Reshaping a minibinder against a DUF302 protein

The target was a DUF302 domain-containing protein from Nonomuraea. Its binding site ran across several strands and the neighbouring loops, mixing hydrophobic side chains with many aspartates.

Target sequence: MNDYLDTKTLLYTAPDGTYFDVIDALPDAPAGSVIVNVSGILFGLEPDDLAQVLAMLGPNAQHGQITIPISDPDGTLWLTATSDPHGLILNVSFPACGSNGQVTLPHDQADAVRAAVEEVTSGE

The 73-residue starting minibinder: MRIFFREAKGKIYAQALFILKGERRMLRLIWDLEKKEPVKVRFEALPEELELEDVEELMEAVERVVEEVKKRL

Predicted structure:
């Protein structure tokens, strides 16, 4: 079966049109990985990096900032996650492609994001 | 197929997730806005060997991505 067109609703779209989605990892990725989509920039997050980002989202989130280097076939992508009382800001810098992406996830999206991660990592 | 786009430095970078032989694969395509044509294609997570039928499906996937890029110009 060939599924060439799929218009799935994004997990979160911000008022400014930036968006976020969580997608099943490719079959050769480490177990527990996901693909994350930050406003059109797709990249893999391995389970340890994913756990750090998720800890920064929610009503009891750790606030602060981390920067995660992510290897991509086209070069290093830099994910900066900044969490404060308003939400979790994800900034993606992909210098090799001259691309930037950003989205701010309100903390009240934590349950939806965690549910989406659980769905794509459940092993089916 | 799920297709995602971003624009930078006079190019459109398309990333498409599709199914081939029952598994998720990735297609990456770079469209040059000045030349108005694709200039690079890359596939990820392909099997080591491909049957002729698989090659035909890959070409259909590329054609679909090109079609979707053109719709957004």
């Amino acid at each position: 079966m060939n599924d060439y067109l799929d218009t799935k609703t994004l997990l979160y779209t911000a008022p400014d049109g930036t968006y976020f989605d969580v997608i099943d990892a490719l079959p050769d990725a480490p177990a527990g990985s996901v693909i994350v989509n930050v406003s059109g920039i797709l990249f893999g997050l391995e389970p340890d990096d994913l756990a750090q980002v998720l800890a920064m989202l929610g009503p009891n989130a750790q606030h602060g900032q981390i920067t995660i280097p992510i290897s991509d076939p086209d070069g290093t992508l830099w994910l900066t996650a900044t969490s404060d009382p308003h939400g979790l800001i994800l900034n993606v810098s992909f210098p090799a492609c001259g691309s930037n992406g950003q989205v701010t996830l309100p903390h009240d999206q934590a349950d939806a994001v965690r549910a989406a991660v659980e769905e794509v990592t459940s092993g089916e | 197929m799920r297709i995602f786009f971003r624009e930078a430095k006079g190019k459109i970078y398309a990333q498409a997730l599709f199914i081939l032989k029952g598994e998720r694969r990735m297609l990456r395509l770079i469209w040059d806005l000045e030349k108005k044509e694709p200039v690079k294609v890359r596939f990820e997570a392909l099997p080591e060997e491909l049957e002729l039928e698989d090659v035909e499906e890959l070409m259909e996937a590329v054609e679909r991505v090109v079609e979707e890029v053109k719709k957004r110009l």

All the structures and outcomes here were computed from models of the interface, and none was measured. Each design was made from the best one so far, which I call the reference, and compared with it. Every swap was in the binder, which met the target mainly through its four strands.

The first design swapped R to V at position 2, and predicted affinity was about unchanged. This first-strand arginine had formed a salt bridge with target D21 and rested against D6 and I23, whereas valine only grazed target L5. The arginine had also sat near the target's positive K8, so relief from that repulsion may have offset the loss.

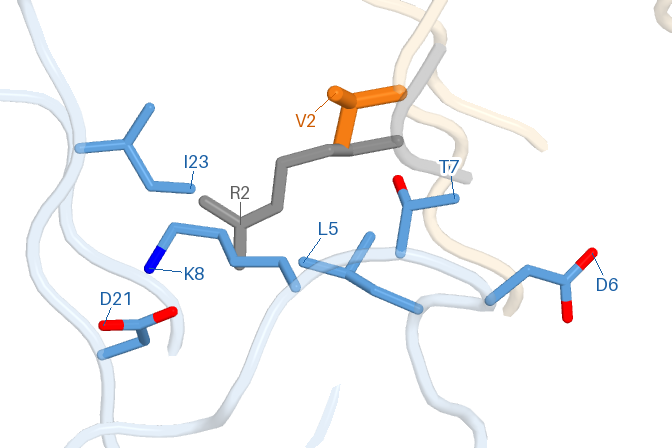
R to V at position 2, with the old side chain in gray, the new one in orange, and target residues including D6, K8, D21 and I23 in blue. These views use one predicted model apiece and draw its polar contacts as dashes; the text goes by what most predictions agree on, which may be fewer bonds.

Swapping R to E at position 28 lowered predicted affinity. From the third strand, the arginine had made salt bridges with target D72 and D74. The variant could not be placed reliably, but an acid facing those aspartates would be expected to turn attraction into repulsion.

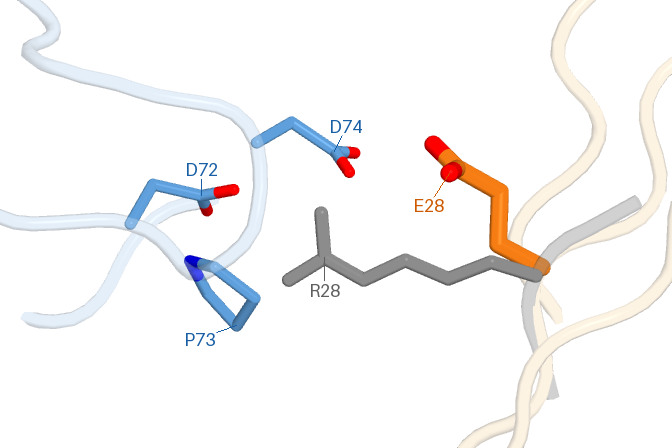
R to E at position 28, overlaid on the reference pose beside target D72, P73 and D74.

With E to I at position 60, predicted binding stayed about level. The glutamate, on the binder's helix, had just brushed target N2, and isoleucine lay against target M1. A contact at the very end of a chain, where residues are often mobile, may be worth little.

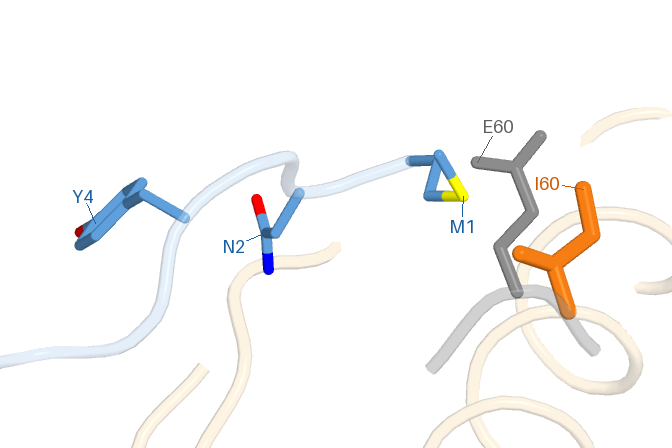
E to I at position 60, near target M1, N2 and Y4.

The next design combined F to Y at position 5 with Q to F at position 15, and predicted binding was weaker. Binder F5 had scarcely reached target G40, while Q15 had pressed against target L42 and hydrogen-bonded to its backbone. Phenylalanine's side chain cannot make that bond, which is a possible cause, though the swaps were not separated and the new pose was uncertain.

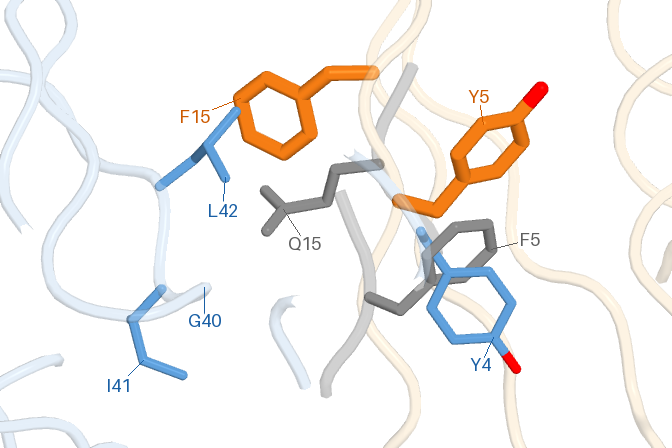
F to Y at position 5 and Q to F at position 15, with target Y4, G40, I41 and L42.

R to M at position 2, together with A to F at position 61, made no real difference to predicted affinity. Methionine gave up the salt bridge to target D21 and leaned on target K8, again trading away an attraction along with a repulsion. Position 61 had no consistent target contact either way. Elsewhere, binder E23 reached target P27, and binder Q15 lost its backbone hydrogen bond.

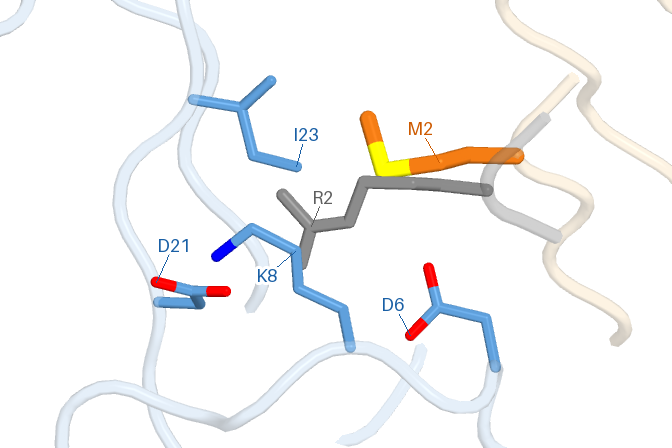
R to M at position 2, among target D6, K8, D21 and I23.

Predicted affinity fell with M to R at position 1 plus R to M at position 28. Binder M1 had bonded to target D6 backbone to backbone, which another residue could in principle do as well. Methionine at 28, however, had no charge to offer target D72 and D74. That seems the likelier cause, although the paired swaps gave no dependable structure to check.

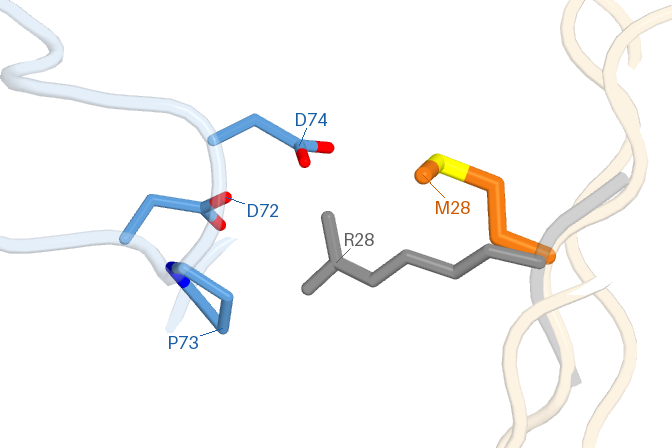
R to M at position 28, overlaid on the reference pose near target D72, P73 and D74.

Changing M to W at position 26 weakened predicted binding. The methionine had nestled against target L26. The variant's placement was unclear, so I can only infer that a large, rigid ring fitted poorly where a flexible chain had been.

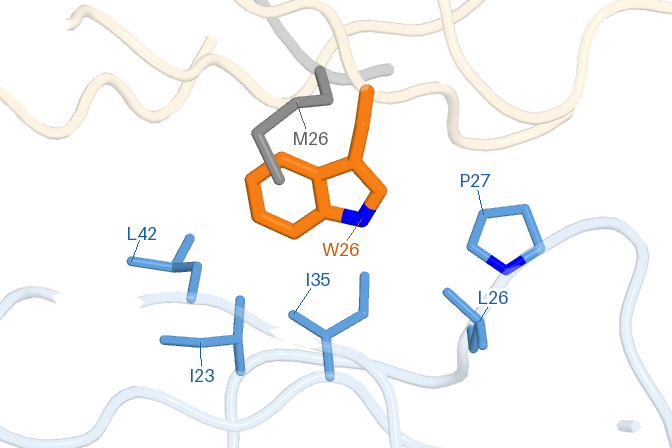
M to W at position 26, with target I23, L26, P27, I35 and L42.

A design carrying A to K at position 8 and L to D at position 17 had lower predicted affinity. Binder A8 had sat at the fringe of target C97, G98 and S99, and binder L17 had covered target I23. No trustworthy pose emerged. Aspartate would be a poor partner for isoleucine, and lysine may have been crowded, so either could have contributed.

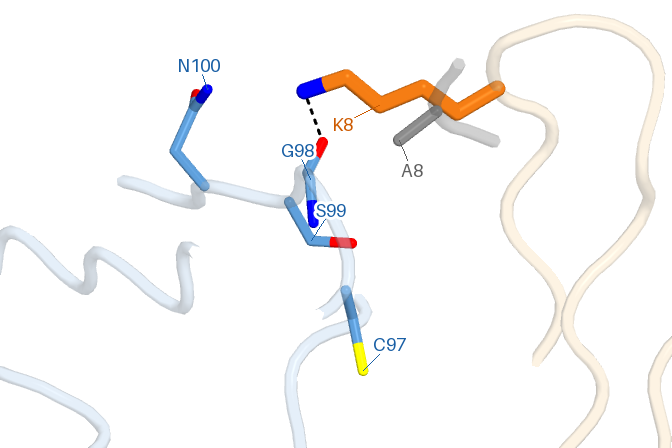
A to K at position 8, beside target C97, G98, S99 and N100.

After R to A at position 24, predicted affinity fell. The arginine had lain along target D24, formed a salt bridge with it, and hydrogen-bonded to the backbone of target A25. Alanine has neither the reach nor the charge for this, which probably explains the result, though its own pose was unresolved.

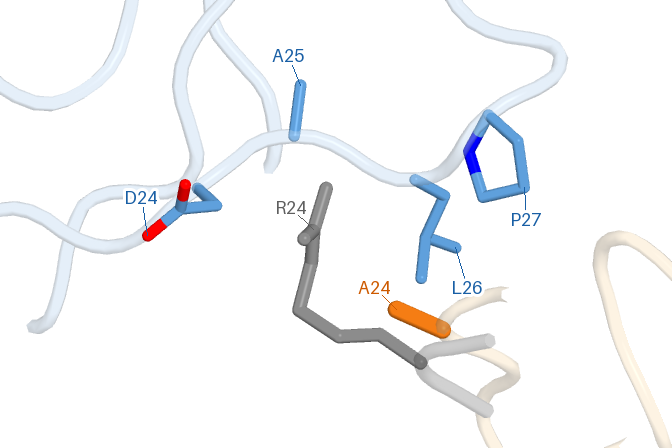
R to A at position 24, with target D24, A25, L26 and P27.

Next door, R to V at position 25 left predicted affinity much as it was. Both residues only skimmed target L26, although binder Q15 lost its bond to target L42. Neighbouring side chains on a strand point opposite ways, which may be why this arginine mattered less than R24.

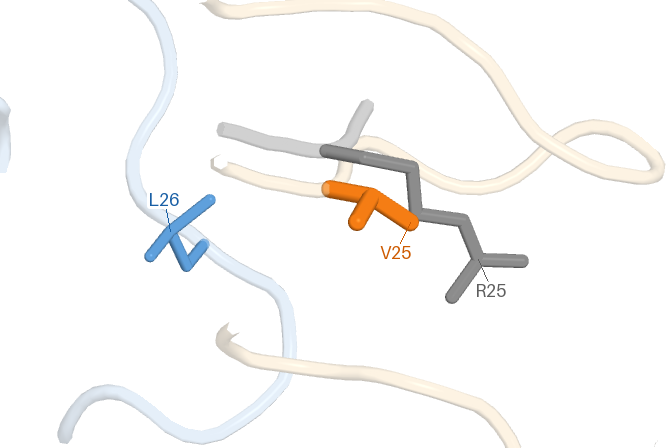
R to V at position 25, near target L26.

Pairing M to Y at position 1 with R to V at position 42 gave similar predicted binding. Tyrosine lost the backbone bond to target D6 and lightly touched D3 and L5. Valine stayed against target P73 but gave up the salt bridge to D74. Binder E23 and R28 gained contact with target P27 and F94 respectively, while R2 and R6 lost some packing, so the changes may have balanced. The starting design remained the reference.

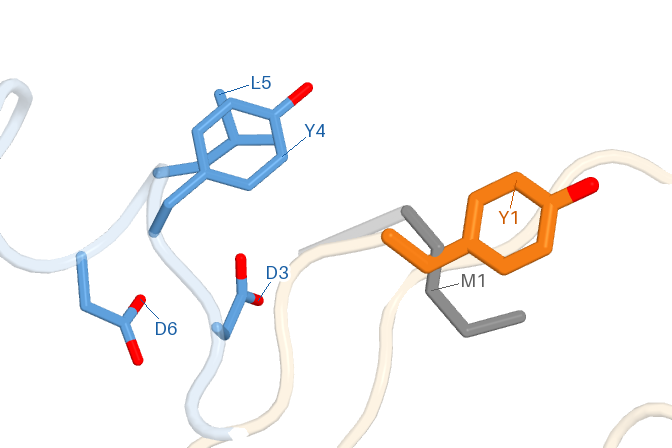
M to Y at position 1, alongside target D3, Y4, L5 and D6.

With E to Y at position 44, predicted affinity rose sharply. The fourth-strand glutamate had hardly touched target L26 and P73. Tyrosine lay against target D72 and P73 and hydrogen-bonded to D72. An aromatic ring suits proline, and removing a negative charge near this acidic loop probably helped too. Binder R6 and Q15 also gained contacts with target G40, and binder E23 with target P27, while packing against target D6 and S99 was lost. This design became the reference.

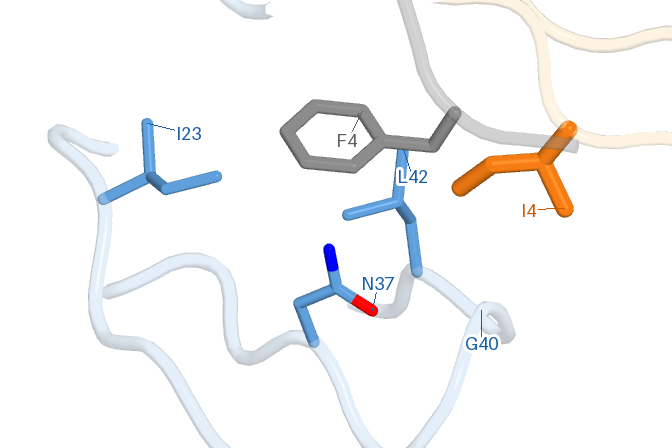
F to I at position 4, with target I23, N37, G40 and L42.

I must pause on the order here: the design with M to L at position 1 and F to I at position 4 came just before the swap at 44, and its predicted binding was weaker than the starting design's. Binder M1 had bonded to the backbone of target D6, and binder F4 had spanned target I23, N37 and L42. The smaller, branched isoleucine may have covered that patch poorly, but the pose was uncertain and neither swap was tested alone. All subsequent designs carried Y44.

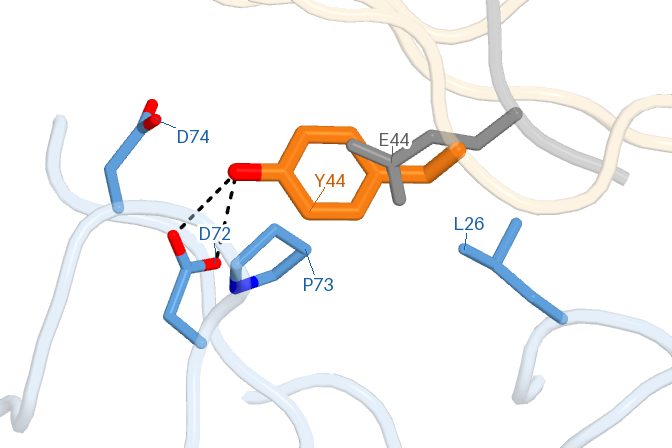
E to Y at position 44, with target L26, D72, P73 and D74.

Q to N at position 15 with R to H at position 28 gave far lower predicted affinity. In the reference, Q15 had bonded to the backbone of target G40 and L42, and R28 had bridged target D72 and D74 while resting on F94 and C97. Both replacements were shorter, and histidine is mostly neutral, so either may have failed to reach or attract its partners. The complex could not be modelled with confidence.

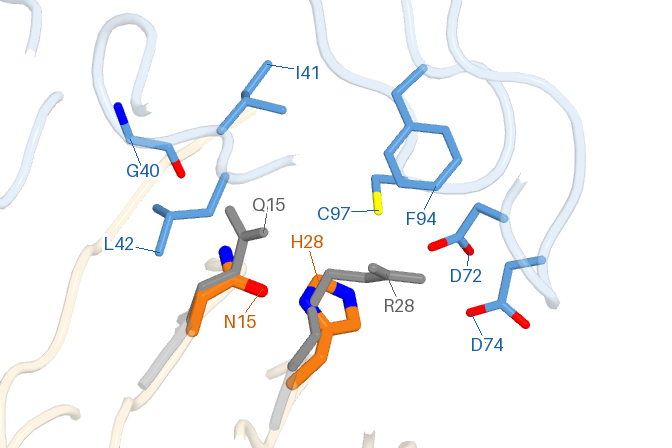
Q to N at position 15 and R to H at position 28, overlaid on the reference pose with target G40, L42, D72, D74, F94 and C97.

Going from Y to W at position 44 lowered predicted affinity. Tryptophan sat against target L26 and P73 but made no hydrogen bond to D72, suggesting that the tyrosine hydroxyl mattered as well as its ring. Binder Q15 and M26 also lost interactions with target L42, while binder K9 gained contact with target G98.

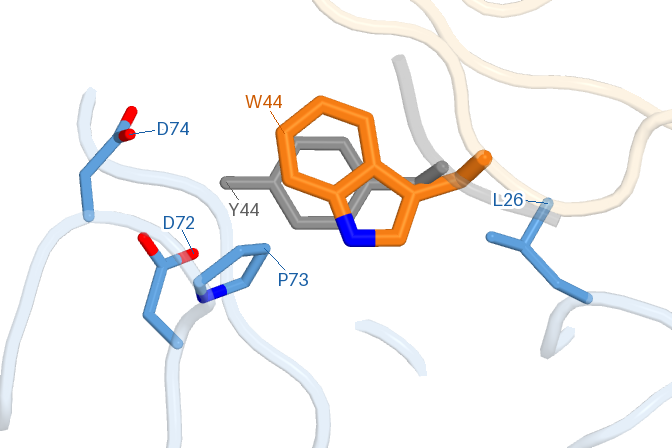
Y to W at position 44, beside target L26, D72, P73 and D74.

Predicted binding was much weaker with R to V at position 28. Valine made no lasting target contact, leaving behind both the aspartates and the packing on target F94 and C97. Binder R6 also lost its bonds to the backbone of target S39 and N100. Like the other swaps at 28, this pointed to a need for a long, positive side chain.

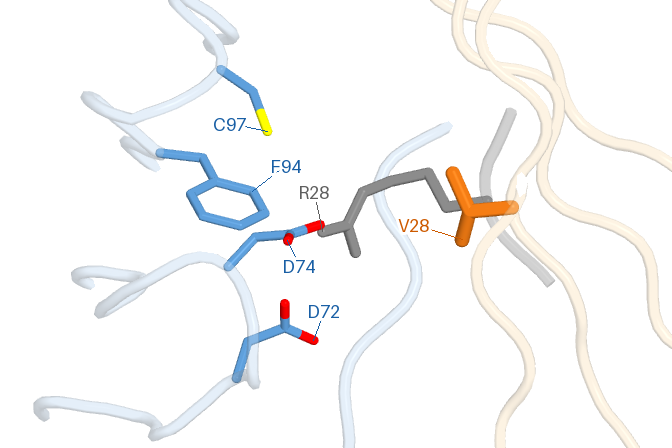
R to V at position 28, with target D72, D74, F94 and C97.

I to V at position 12 left predicted affinity essentially unchanged. Neither residue engaged the target steadily from this second-strand position, and valine preserved the branched, hydrophobic character that suits a strand.

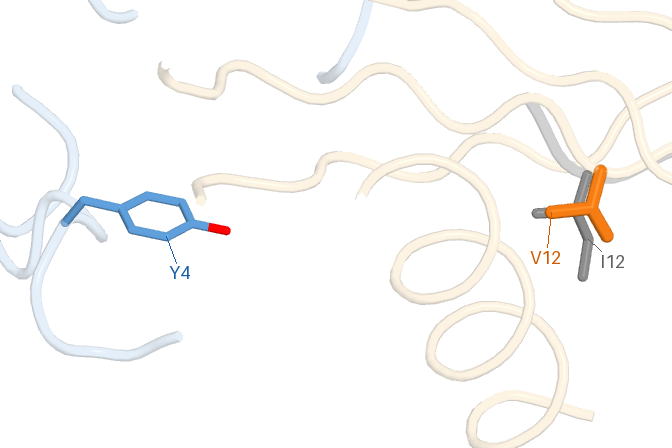
I to V at position 12, with target Y4.

I to E at position 12 made predicted affinity fall steeply. Direct contacts did not explain it, since glutamate had no steady ones either. Binder Q15 lost its bond to target L42, while binder M1, F4 and R42 gained contacts. Possibly position 12 faced the binder's core, where valine would fit but a charge would disturb the fold.

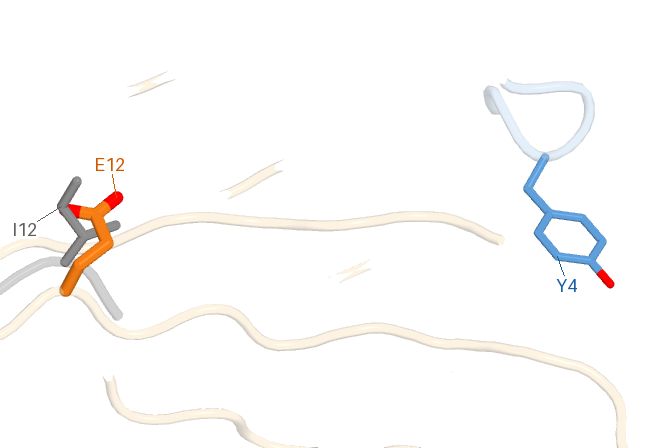
I to E at position 12, with target Y4.

Combining K to N at position 9 with Y to M at position 13 gave higher predicted affinity. The loop lysine had only grazed target G98, whereas asparagine settled against it and hydrogen-bonded to its backbone. The tyrosine had rested on target C97 and G98, and methionine reached I41, C97 and S99, perhaps because it could bend to the surface. Binder M1 gained a backbone bond to target Y4, and binder R2 a salt bridge to target D6, while binder R6 and Q15 lost contacts around target S39 and G40. Neither swap could be credited alone, and both were kept.

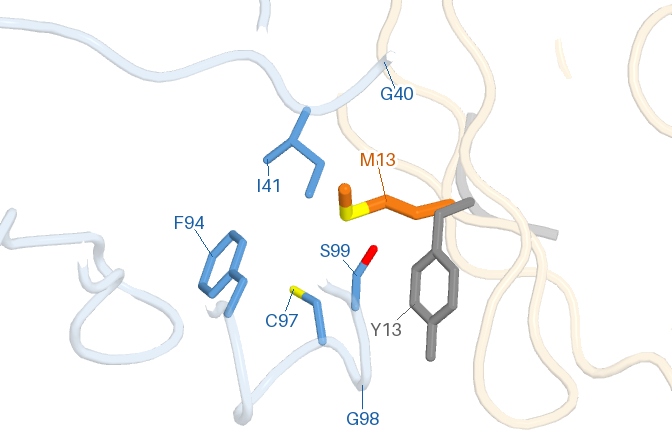
Y to M at position 13, among target I41, C97, G98 and S99.

The best design overall therefore carried N9, M13 and Y44. Its predicted affinity was far higher than the starting design's, and its interface was modelled with confidence.

Final sequence: MRIFFREANGKIMAQALFILKGERRMLRLIWDLEKKEPVKVRFYALPEELELEDVEELMEAVERVVEEVKKRL

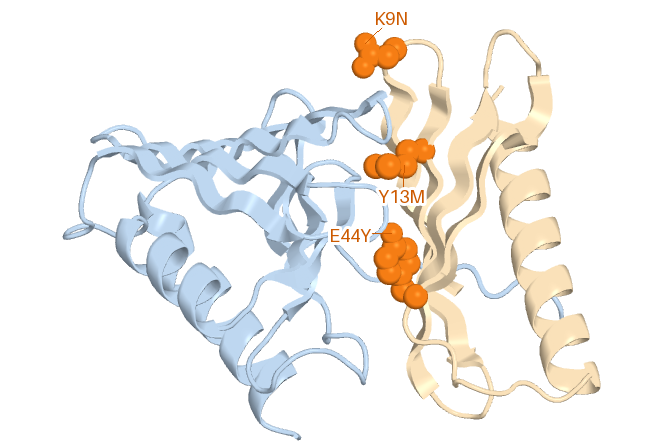
The final complex, with the target in pale blue, the binder in pale orange, and side chains that differ from the start as orange spheres.

For this target, the predictions favored a binder that engaged the acidic loop from target D72 to D74 with arginine at 28 and tyrosine at 44. They also favored arginine at 24 against target D24 and A25, methionine over tryptophan at 26 against target L26, and the binder pair N9 and M13 around target C97 to S99. Support for the binder's aromatic F4, hydrogen-bonding Q15 and hydrophobic L17, around target I23 and L42, came only from paired swaps. Binder positions 2, 25, 42, 60 and 61 tolerated what was tried. The things to avoid were an acidic or neutral residue at 28, a truncated side chain at 24, tryptophan at 26 or in place of Y44, and a negative charge at 12, even though that position had no steady contact with the target.